Target, integration host factor subunit beta: MTKADLVEQVSEAIGPGVTKKDCALVVDGFLNAVKKALANGENIEIRGFGTFKVRARKSRMARNPRTGDSVEVPPRHVPVFKPSKHLRTRVEKSARARGEGS
Starting binder, a 91-residue minibinder: FLDMLLDMAPDEDPDAETVFRTLRVARRLLRKLRRRRSKSEPTMLVLMILSAVLAGAERFIRKNPDASREFREEARRFRRELDEMREEMAQ

Computed backbone of the complex, before any changes:
Amino acid sequence: MTKADLVEQVSEAIGPGVTKKDCALVVDGFLNAVKKALANGENIEIRGFGTFKVRARKSRMARNPRTGDSVEVPPRHVPVFKPSKHLRTRVEKSARARGEGS
Amino acid sequence: FLDMLLDMAPDEDPDAETVFRTLRVARRLLRKLRRRRSKSEPTMLVLMILSAVLAGAERFIRKNPDASREFREEARRFRRELDEMREEMAQ
Repeated sequence: MTKADLVEQVSEAIGPGVTKKDCALVVDGFLNAVKKALANGENIEIRGFGTFKVRARKSRMARNPRTGDSVEVPPRHVPVFKPSKHLRTRVEKSARARGEGS
Repeated sequence: FLDMLLDMAPDEDPDAETVFRTLRVARRLLRKLRRRRSKSEPTMLVLMILSAVLAGAERFIRKNPDASREFREEARRFRRELDEMREEMAQ
């Protein structure tokens, strides 16, 4: 998925009477809002949808698949999205309506 | 997924004028989206994107106490409109 794909989805969902330039501006605004908050170690809550946040991962050992040697995976910070209960409920309802819940 | 999404973000931080203009455009797009009266997954995606634009603008205003009255008023109006649409979609 590319930024252009996302802009197209936004344009299609809104329908005629909007430009792709305006949709792209709004997609950029979304990406900047998330990036800026997470870069500063802050959460950004999107009411009704969830929270973007940063989680620390501990250092661990893993195998190099090429050599089989054990190597250290250094600690790092990972961006995550935690969906709200409302969003999870709505996703489950939609999946069941499509017959995917069986 | 988030890593890929964040890699798409523009390199330059937007200035106040750009954030304000984006907020106004987002409000116009919300009104058009709302007229469709859809509860579809694509509509939910767009609503999330617009909500994040507002959350970013609100964060910008908190970090920049010199933000204009007009900018603050735009954000308050957009918050009200987004809350209204979320209520409509919950029905």

The target is half of a bacterial protein that bends DNA. The site combined a greasy center (Val10, Ile14, Val26, Phe30, Phe49, Phe52, Pro79) with a charged rim (Asp22, Lys35, Lys36, Glu42, Arg47, Arg90). Binder helix 1 lay near target Phe30, Lys35 and Pro79, helix 2 near Ile14 and Val26, and helix 3 crossed the center. Helix 4 reached only Arg47.

All structures and outcomes here are computed predictions; no binding was measured. Each variant was compared with the baseline, the best design so far. Its swaps were kept only if the whole variant was predicted to be better.

### Variant 1: positions 8, 29, 33 and 63

The swaps were p.Met8Gln, p.Leu29Val, p.Leu33Ile and p.Lys63Glu. Together they were predicted to be deleterious. Leu29 had reached target Ile14, Val18, Cys23 and Val26; the shorter Val29 kept only the first two. Ile33 still touched Ile14, and Gln8 hydrogen-bonded to the backbone of Lys3. Glu63 gave up a salt bridge with target Glu42, where two negative charges would be expected to repel. Any of these losses could have contributed.

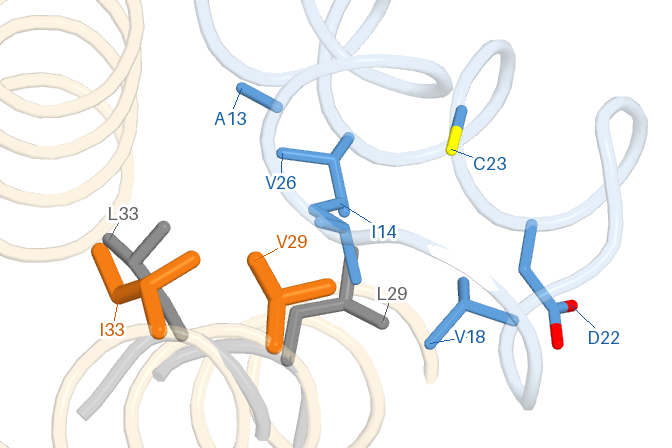
Close-up of p.Leu29Val and p.Leu33Ile, old side chains gray and new ones orange, with target Ala13, Ile14, Val18, Asp22, Cys23 and Val26 in blue. Each close-up shows one of several predicted models, with close polar atoms joined by dashes; a bond that most other predictions lack is treated as absent in the text.

### Variant 2: positions 13 and 29

This variant paired p.Asp13Arg with p.Leu29Val, and was predicted to be damaging. Asp13 had formed a salt bridge with target Lys36; Arg13 had no lasting contact, plausibly because like charges repel. Val29 again lost Cys23 and Val26. The two effects could not be separated.

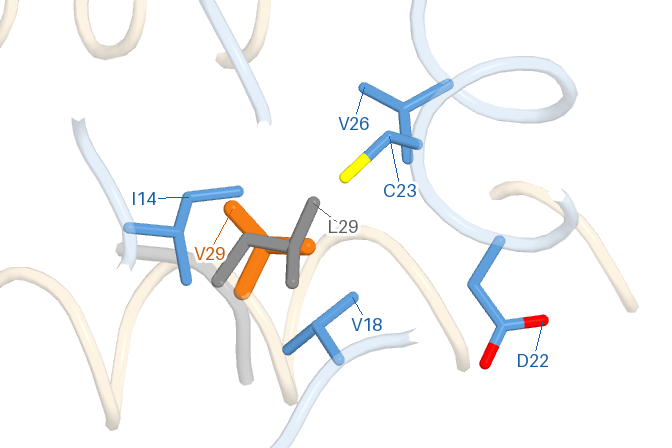
Close-up of p.Leu29Val with target Ile14, Val18, Asp22, Cys23 and Val26.

### Variant 3: positions 3, 13, 47 and 79

Here the swaps were p.Asp3Asn, p.Asp13Glu, p.Leu47Tyr and p.Arg79Lys. The set was predicted to be neutral. Tyr47 left target Phe49 for Ile46 and hydrogen-bonded to the backbone of target Arg47. Glu13 stayed against Lys36 without the salt bridge, while Lys79 lost touch with target Arg47. Gains and losses may simply have balanced.

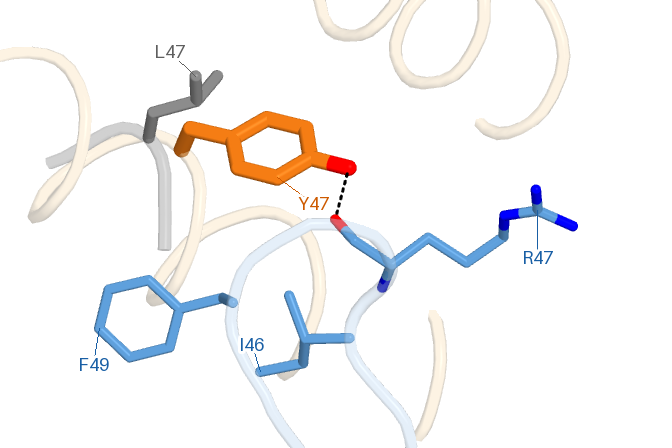
Close-up of p.Leu47Tyr with target Ile46, Arg47 and Phe49.

### Variant 4: positions 9 and 46

Two swaps enlarged side chains: p.Ala9Leu and p.Val46Phe. The pair was predicted to be strongly deleterious. Yet Leu9 kept target Leu31 and Lys35 and added Asp28 and Asn32, and Phe46 still covered Val10 and Ile14. The contacts did not explain so large a drop; crowding by the added bulk was one possibility.

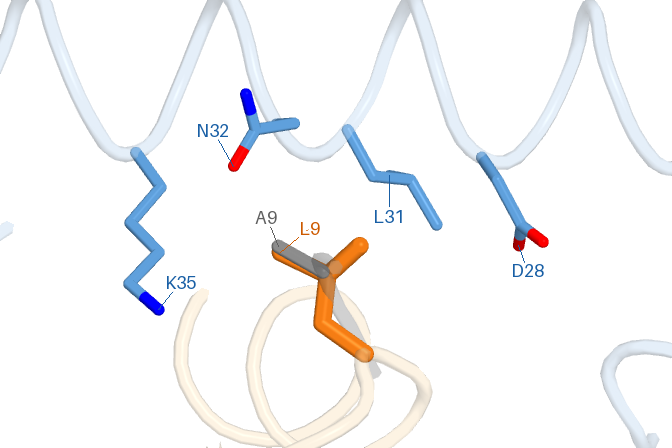
Close-up of p.Ala9Leu with target Asp28, Leu31, Asn32 and Lys35.

### Variant 5: positions 14, 21, 29 and 53

The swaps were p.Pro14Lys, p.Arg21Gln, p.Leu29Phe and p.Val53Glu, and the combination was predicted to be damaging. Phe29 touched more of the target than Leu29 had, adding Val10 and Asp22, so lost contact there was not the cause. Glu53 replaced a greasy side chain beside Val26 and Phe30. It gained a hydrogen bond to the backbone of Phe30, but a charge probably suited that nonpolar patch poorly. Gln21 also lost Leu25, and Lys14 still met Asn32.

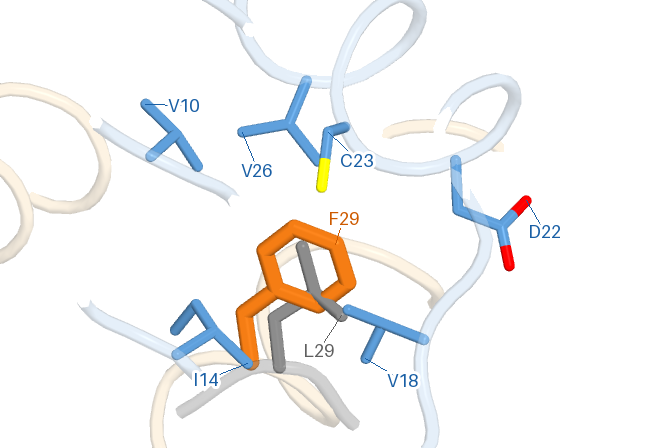
Close-up of p.Leu29Phe with target Val10, Ile14, Val18, Asp22, Cys23 and Val26.

### Variant 6: positions 1 and 13

With p.Phe1Leu and p.Asp13Gly, the baseline lost one aromatic ring and one charge. The change was predicted to be tolerated. Gly13 could no longer make the salt bridge with target Lys36, while Leu1 settled on Phe30, which Phe1 had not reached. That new greasy contact may have offset the lost charge pair.

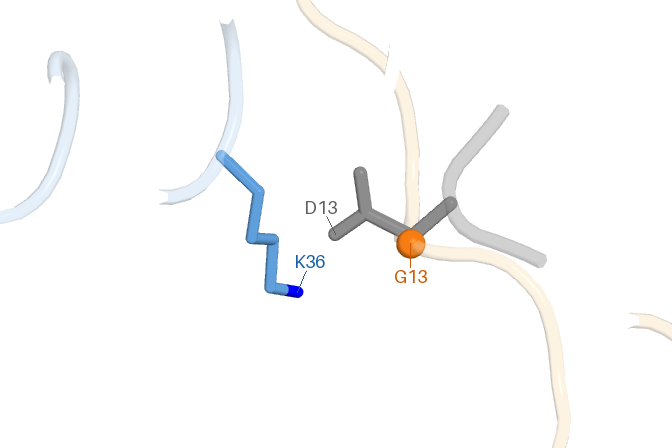
Close-up of p.Asp13Gly with target Lys36.

### Variant 7: positions 10 and 50

The swaps p.Pro10His and p.Leu50Tyr were predicted to be strongly damaging. His10 kept everything Pro10 had: contact with target Asp28 and a hydrogen bond from its own backbone to Lys35. Tyr50 gained Val26, which Leu50 had hardly met, but Leu29 lost that same residue. The larger Tyr50 may have displaced its neighbor, though this hardly accounted for the size of the drop.

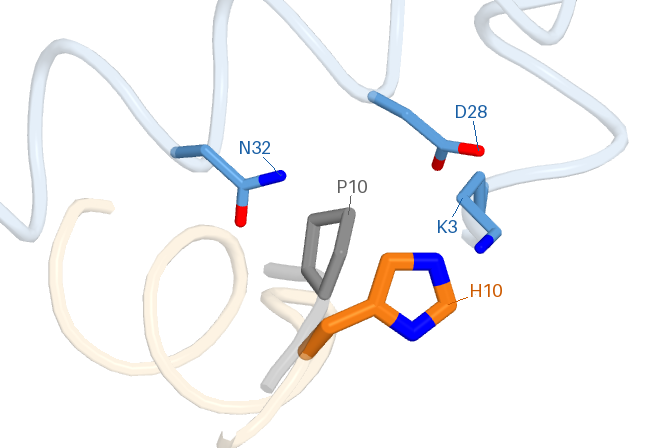
Close-up of p.Pro10His with target Lys3, Asp28 and Asn32.

### Variant 8: positions 6, 21, 79 and 83

This variant carried p.Leu6Phe, p.Arg21Lys, p.Arg79Pro and p.Asp83Asn. It was predicted to be neutral. Phe6 kept target Lys35 but exchanged Pro79 for Leu38, one greasy neighbor for another. Lys21 stayed on Leu25, near the like-charged target Lys21. On helix 4, Pro79 and Asn83 both lost target Arg47, including the Asp83 salt bridge, which suggests that this edge contributed little.

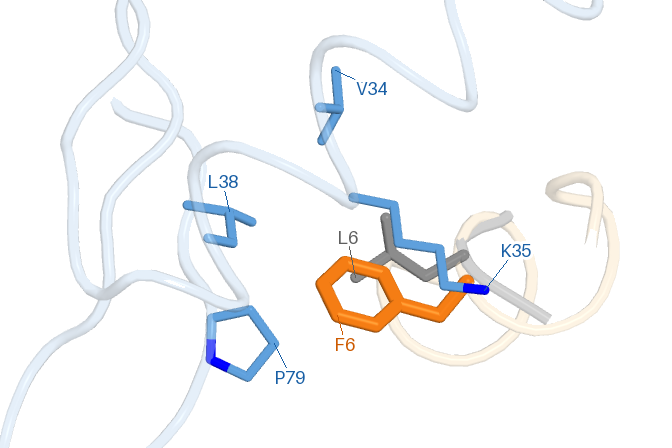
Close-up of p.Leu6Phe with target Val34, Lys35, Leu38 and Pro79.

### Variant 9: positions 2, 41, 47 and 52

Four swaps came together: p.Leu2Ala, p.Glu41Pro, p.Leu47Ala and p.Ala52Gly. They were predicted to be beneficial and became the new baseline. Ala2 still touched target Phe52, Pro79 and Val80, and Ala47 still met Phe49. Pro41 gave up a salt bridge with Arg98, and Gly52 lost firm contact with Phe30 and Ile46. Smaller side chains may have eased the fit, as Phe1 now reached Phe81, but no single swap could be credited.

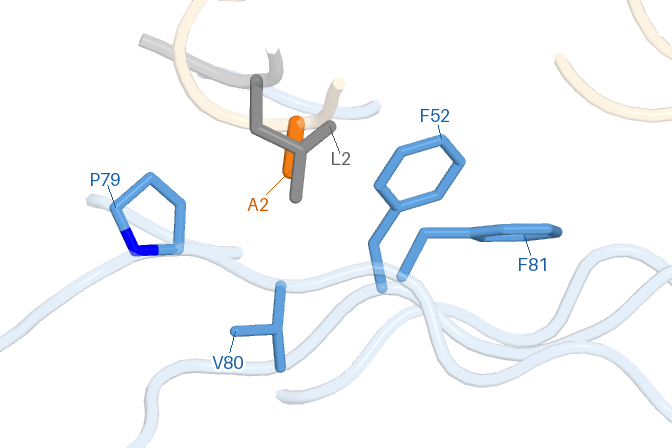
Close-up of p.Leu2Ala with target Phe52, Pro79, Val80 and Phe81.

### Variant 10: positions 1, 2, 39 and 42

On the new baseline, the swaps were p.Phe1Tyr, p.Ala2Trp, p.Lys39Tyr and p.Pro42Gln. The set was predicted to be deleterious. Trp2 covered target Phe30, Phe52 and Phe81, but Tyr1 lost its hold on Phe52 and Phe81, and Leu5 also came away from Phe30 and Phe52. The bulky Trp2 may have pushed both aside. Gln42 gained a hydrogen bond to Glu12, while Tyr39 made no steady contact.

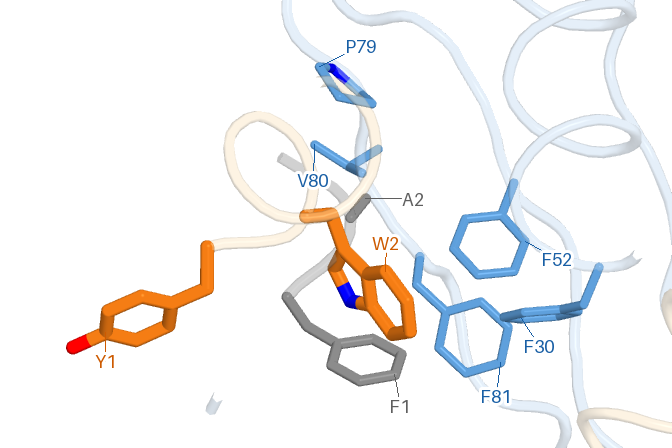
Close-up of p.Ala2Trp and p.Phe1Tyr with target Phe30, Phe52, Pro79, Val80 and Phe81.

### Variant 11: positions 10 and 86

The pair p.Pro10Asn and p.Arg86Met was predicted to be tolerated. Asn10 left target Asp28 but hydrogen-bonded to Lys3 through its side chain and to Asn32 and Lys35 through its backbone. Met86 exchanged the like-charged Arg47 for the greasy Phe49. Both positions found substitute contacts, consistent with little net change.

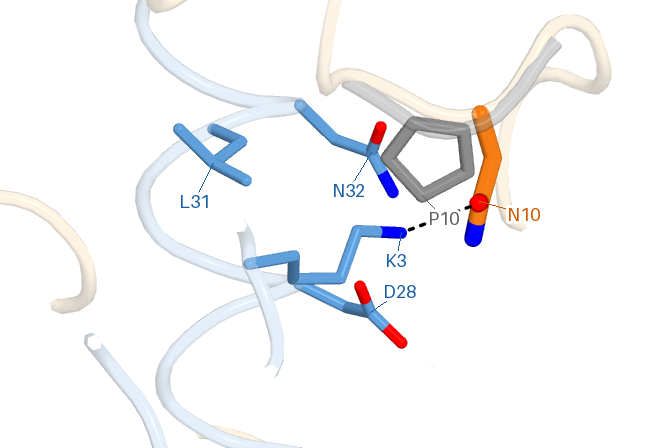
Close-up of p.Pro10Asn with target Lys3, Asp28, Leu31 and Asn32.

### Variant 12: positions 6, 41, 42 and 89

The swaps were p.Leu6Val, p.Pro41Leu, p.Pro42Gln and p.Met89Leu. Together they were predicted to be advantageous, and the baseline moved to this variant. Val6 kept target Lys35 and Pro79 despite losing Val34. Leu41 lay against Arg90 and Ser94, which Pro41 had at most grazed, and Gln42 hydrogen-bonded to Gln9 and Glu12. These added contacts at the start of helix 3 may have helped; Leu89 had no steady contact.

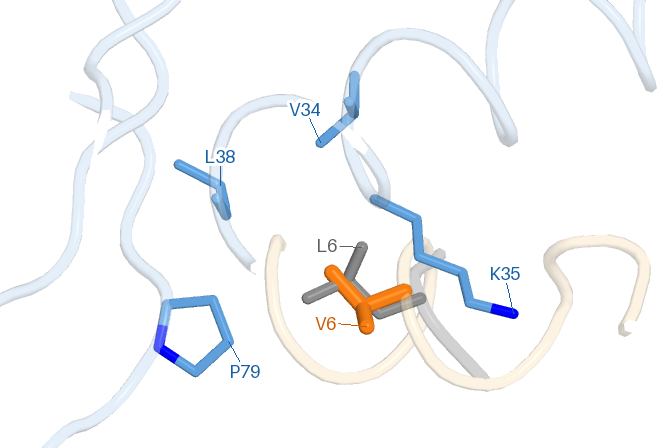
Close-up of p.Leu6Val with target Val34, Lys35, Leu38 and Pro79.

### Variant 13: positions 21, 29, 36 and 90

Three swaps fell on helix 2, p.Arg21Met, p.Leu29Asn and p.Arg36Asn, and one on helix 4, p.Ala90Leu. The result was predicted to be strongly deleterious. The model could not place this binder with confidence, so its new contacts could not be read. In the baseline, Leu29 had covered target Val18 and Val26, and Arg36 had hydrogen-bonded to the backbone of Ala13 and Ile14. A polar Asn29 probably suited that greasy surface poorly, but the swaps were not tested apart.

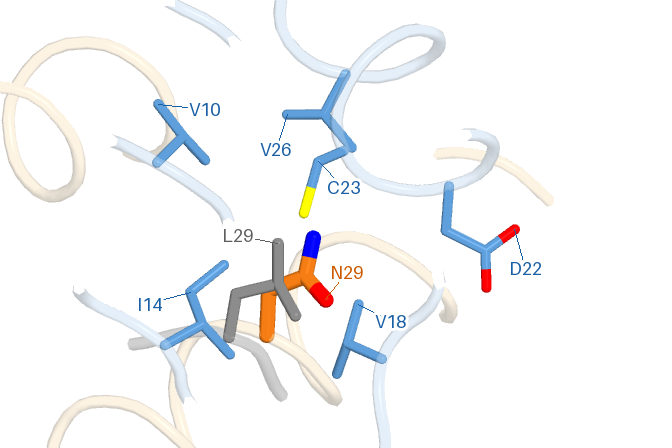
Close-up of p.Leu29Asn with target Val10, Ile14, Val18, Asp22, Cys23 and Val26.

### Variant 14: positions 25 and 47

Next came p.Val25Thr and p.Ala47Tyr, predicted to be beneficial and adopted as the baseline. Thr25 kept target Asp22 and Leu25 and added Val26. Tyr47 met Ile46 and hydrogen-bonded to the backbone of target Arg47, where Ala47 had barely reached Phe49. The larger, partly polar Tyr47 may have used this edge better, though Thr25 could equally have contributed.

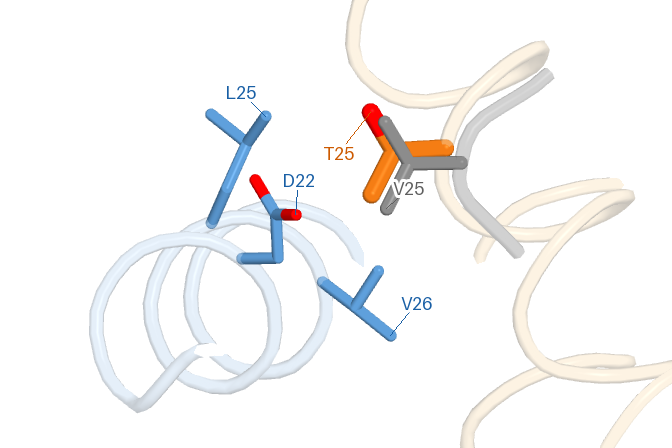
Close-up of p.Val25Thr with target Asp22, Leu25 and Val26.

### Variant 15: positions 36 and 48

Both p.Arg36Lys and p.Met48Phe preserved the general character of the residue they replaced. Even so, the pair was predicted to be damaging. Lys36 still lay on target Ala13 and Ile14 but lost the hydrogen bonds to their backbone, a plausible reason for the decline. Phe48 kept all of Met48's contacts and added Phe81, yet Tyr47 and Ser51 both lost Ile46.

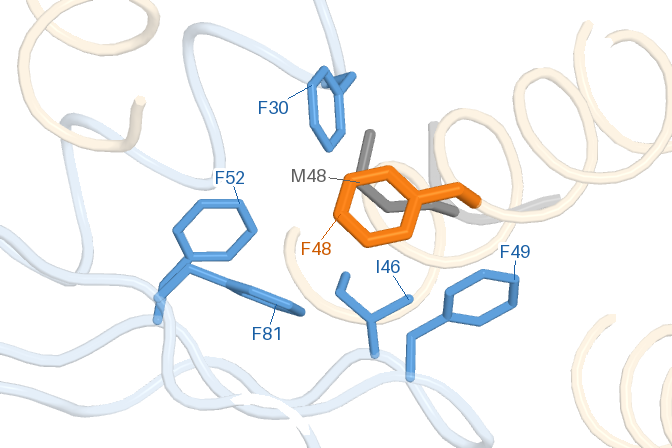
Close-up of p.Met48Phe with target Phe30, Ile46, Phe49, Phe52 and Phe81.

### Variant 16: positions 4 and 10

The swaps p.Met4Asp and p.Pro10Thr were predicted to be neutral. Asp4 lost target Met1, and Thr10 lost both Asp28 and the backbone hydrogen bond to Lys35. Nearby, Asp11 gained a salt bridge with Lys35 and Glu12 a backbone hydrogen bond to Asn32, which may have made up the difference.

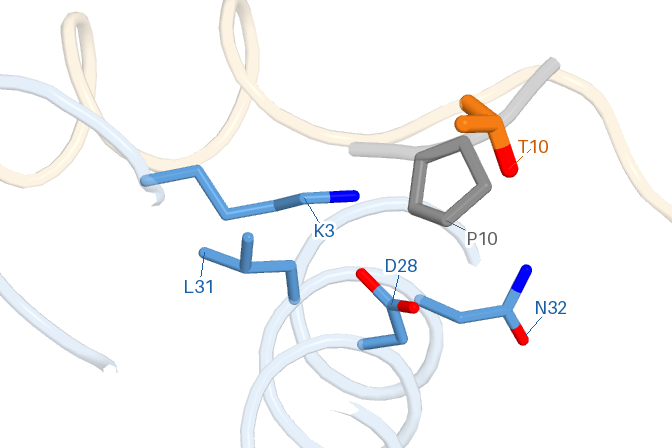
Close-up of p.Pro10Thr with target Lys3, Asp28, Leu31 and Asn32.

### The best design

The baseline set by variant 14 remained the best, and was predicted to be far better than the start. It carried p.Leu2Ala, p.Leu6Val, p.Val25Thr, p.Glu41Leu, p.Pro42Gln, p.Leu47Tyr, p.Ala52Gly and p.Met89Leu.

Final binder: FADMLVDMAPDEDPDAETVFRTLRTARRLLRKLRRRRSKSLQTMLVYMILSGVLAGAERFIRKNPDASREFREEARRFRRELDEMREELAQ

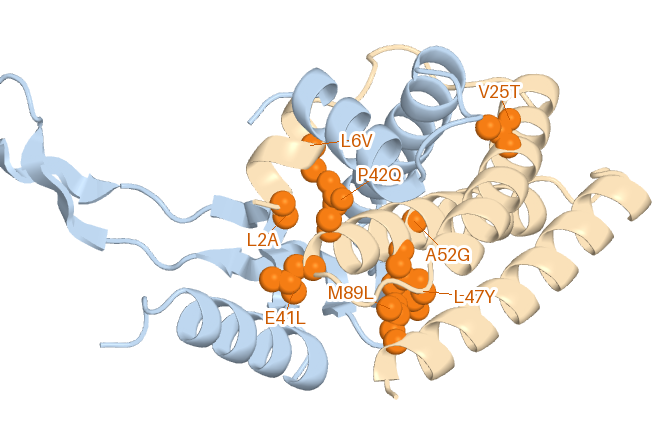
The whole final complex, target pale blue and binder pale orange, with side chains that differ from the start shown as orange spheres.

### What this target wants from a binder

The predictions favored a greasy core on helices 2 and 3. Leu29 faced target Ile14, Val18 and Val26, and every variant that replaced it, with Val, Phe or Asn, fared worse, though always alongside other swaps. Val53 and Met48 filled the center near Phe30; Glu53 and Phe48 each appeared only in losing combinations.

On helix 1, small side chains looked suitable: Ala2 and Val6 came with gains, Trp2 with a loss. Added bulk at positions 9 and 50 came with large losses, but neither was tested alone.

Around the rim, the favored design used Arg36 to hydrogen-bond to the backbone of Ala13 and Ile14, Gln42 to meet Gln9 and Glu12, Leu41 to cover Arg90, and Tyr47 to engage Ile46 and the backbone of target Arg47. Tyr47 was neutral in one combination and part of a gain in another, so its value depended on context or companions.

Other positions seemed forgiving. Asp13 could become Glu or Gly without clear cost, while Arg13 appeared in a loss. Pro10 could become Asn or Thr, and helix 4 contacts with target Arg47 could be lost without a predicted penalty. The predictions therefore favored protecting the greasy core first, keeping charge and excess bulk out of it, and treating rim salt bridges as secondary.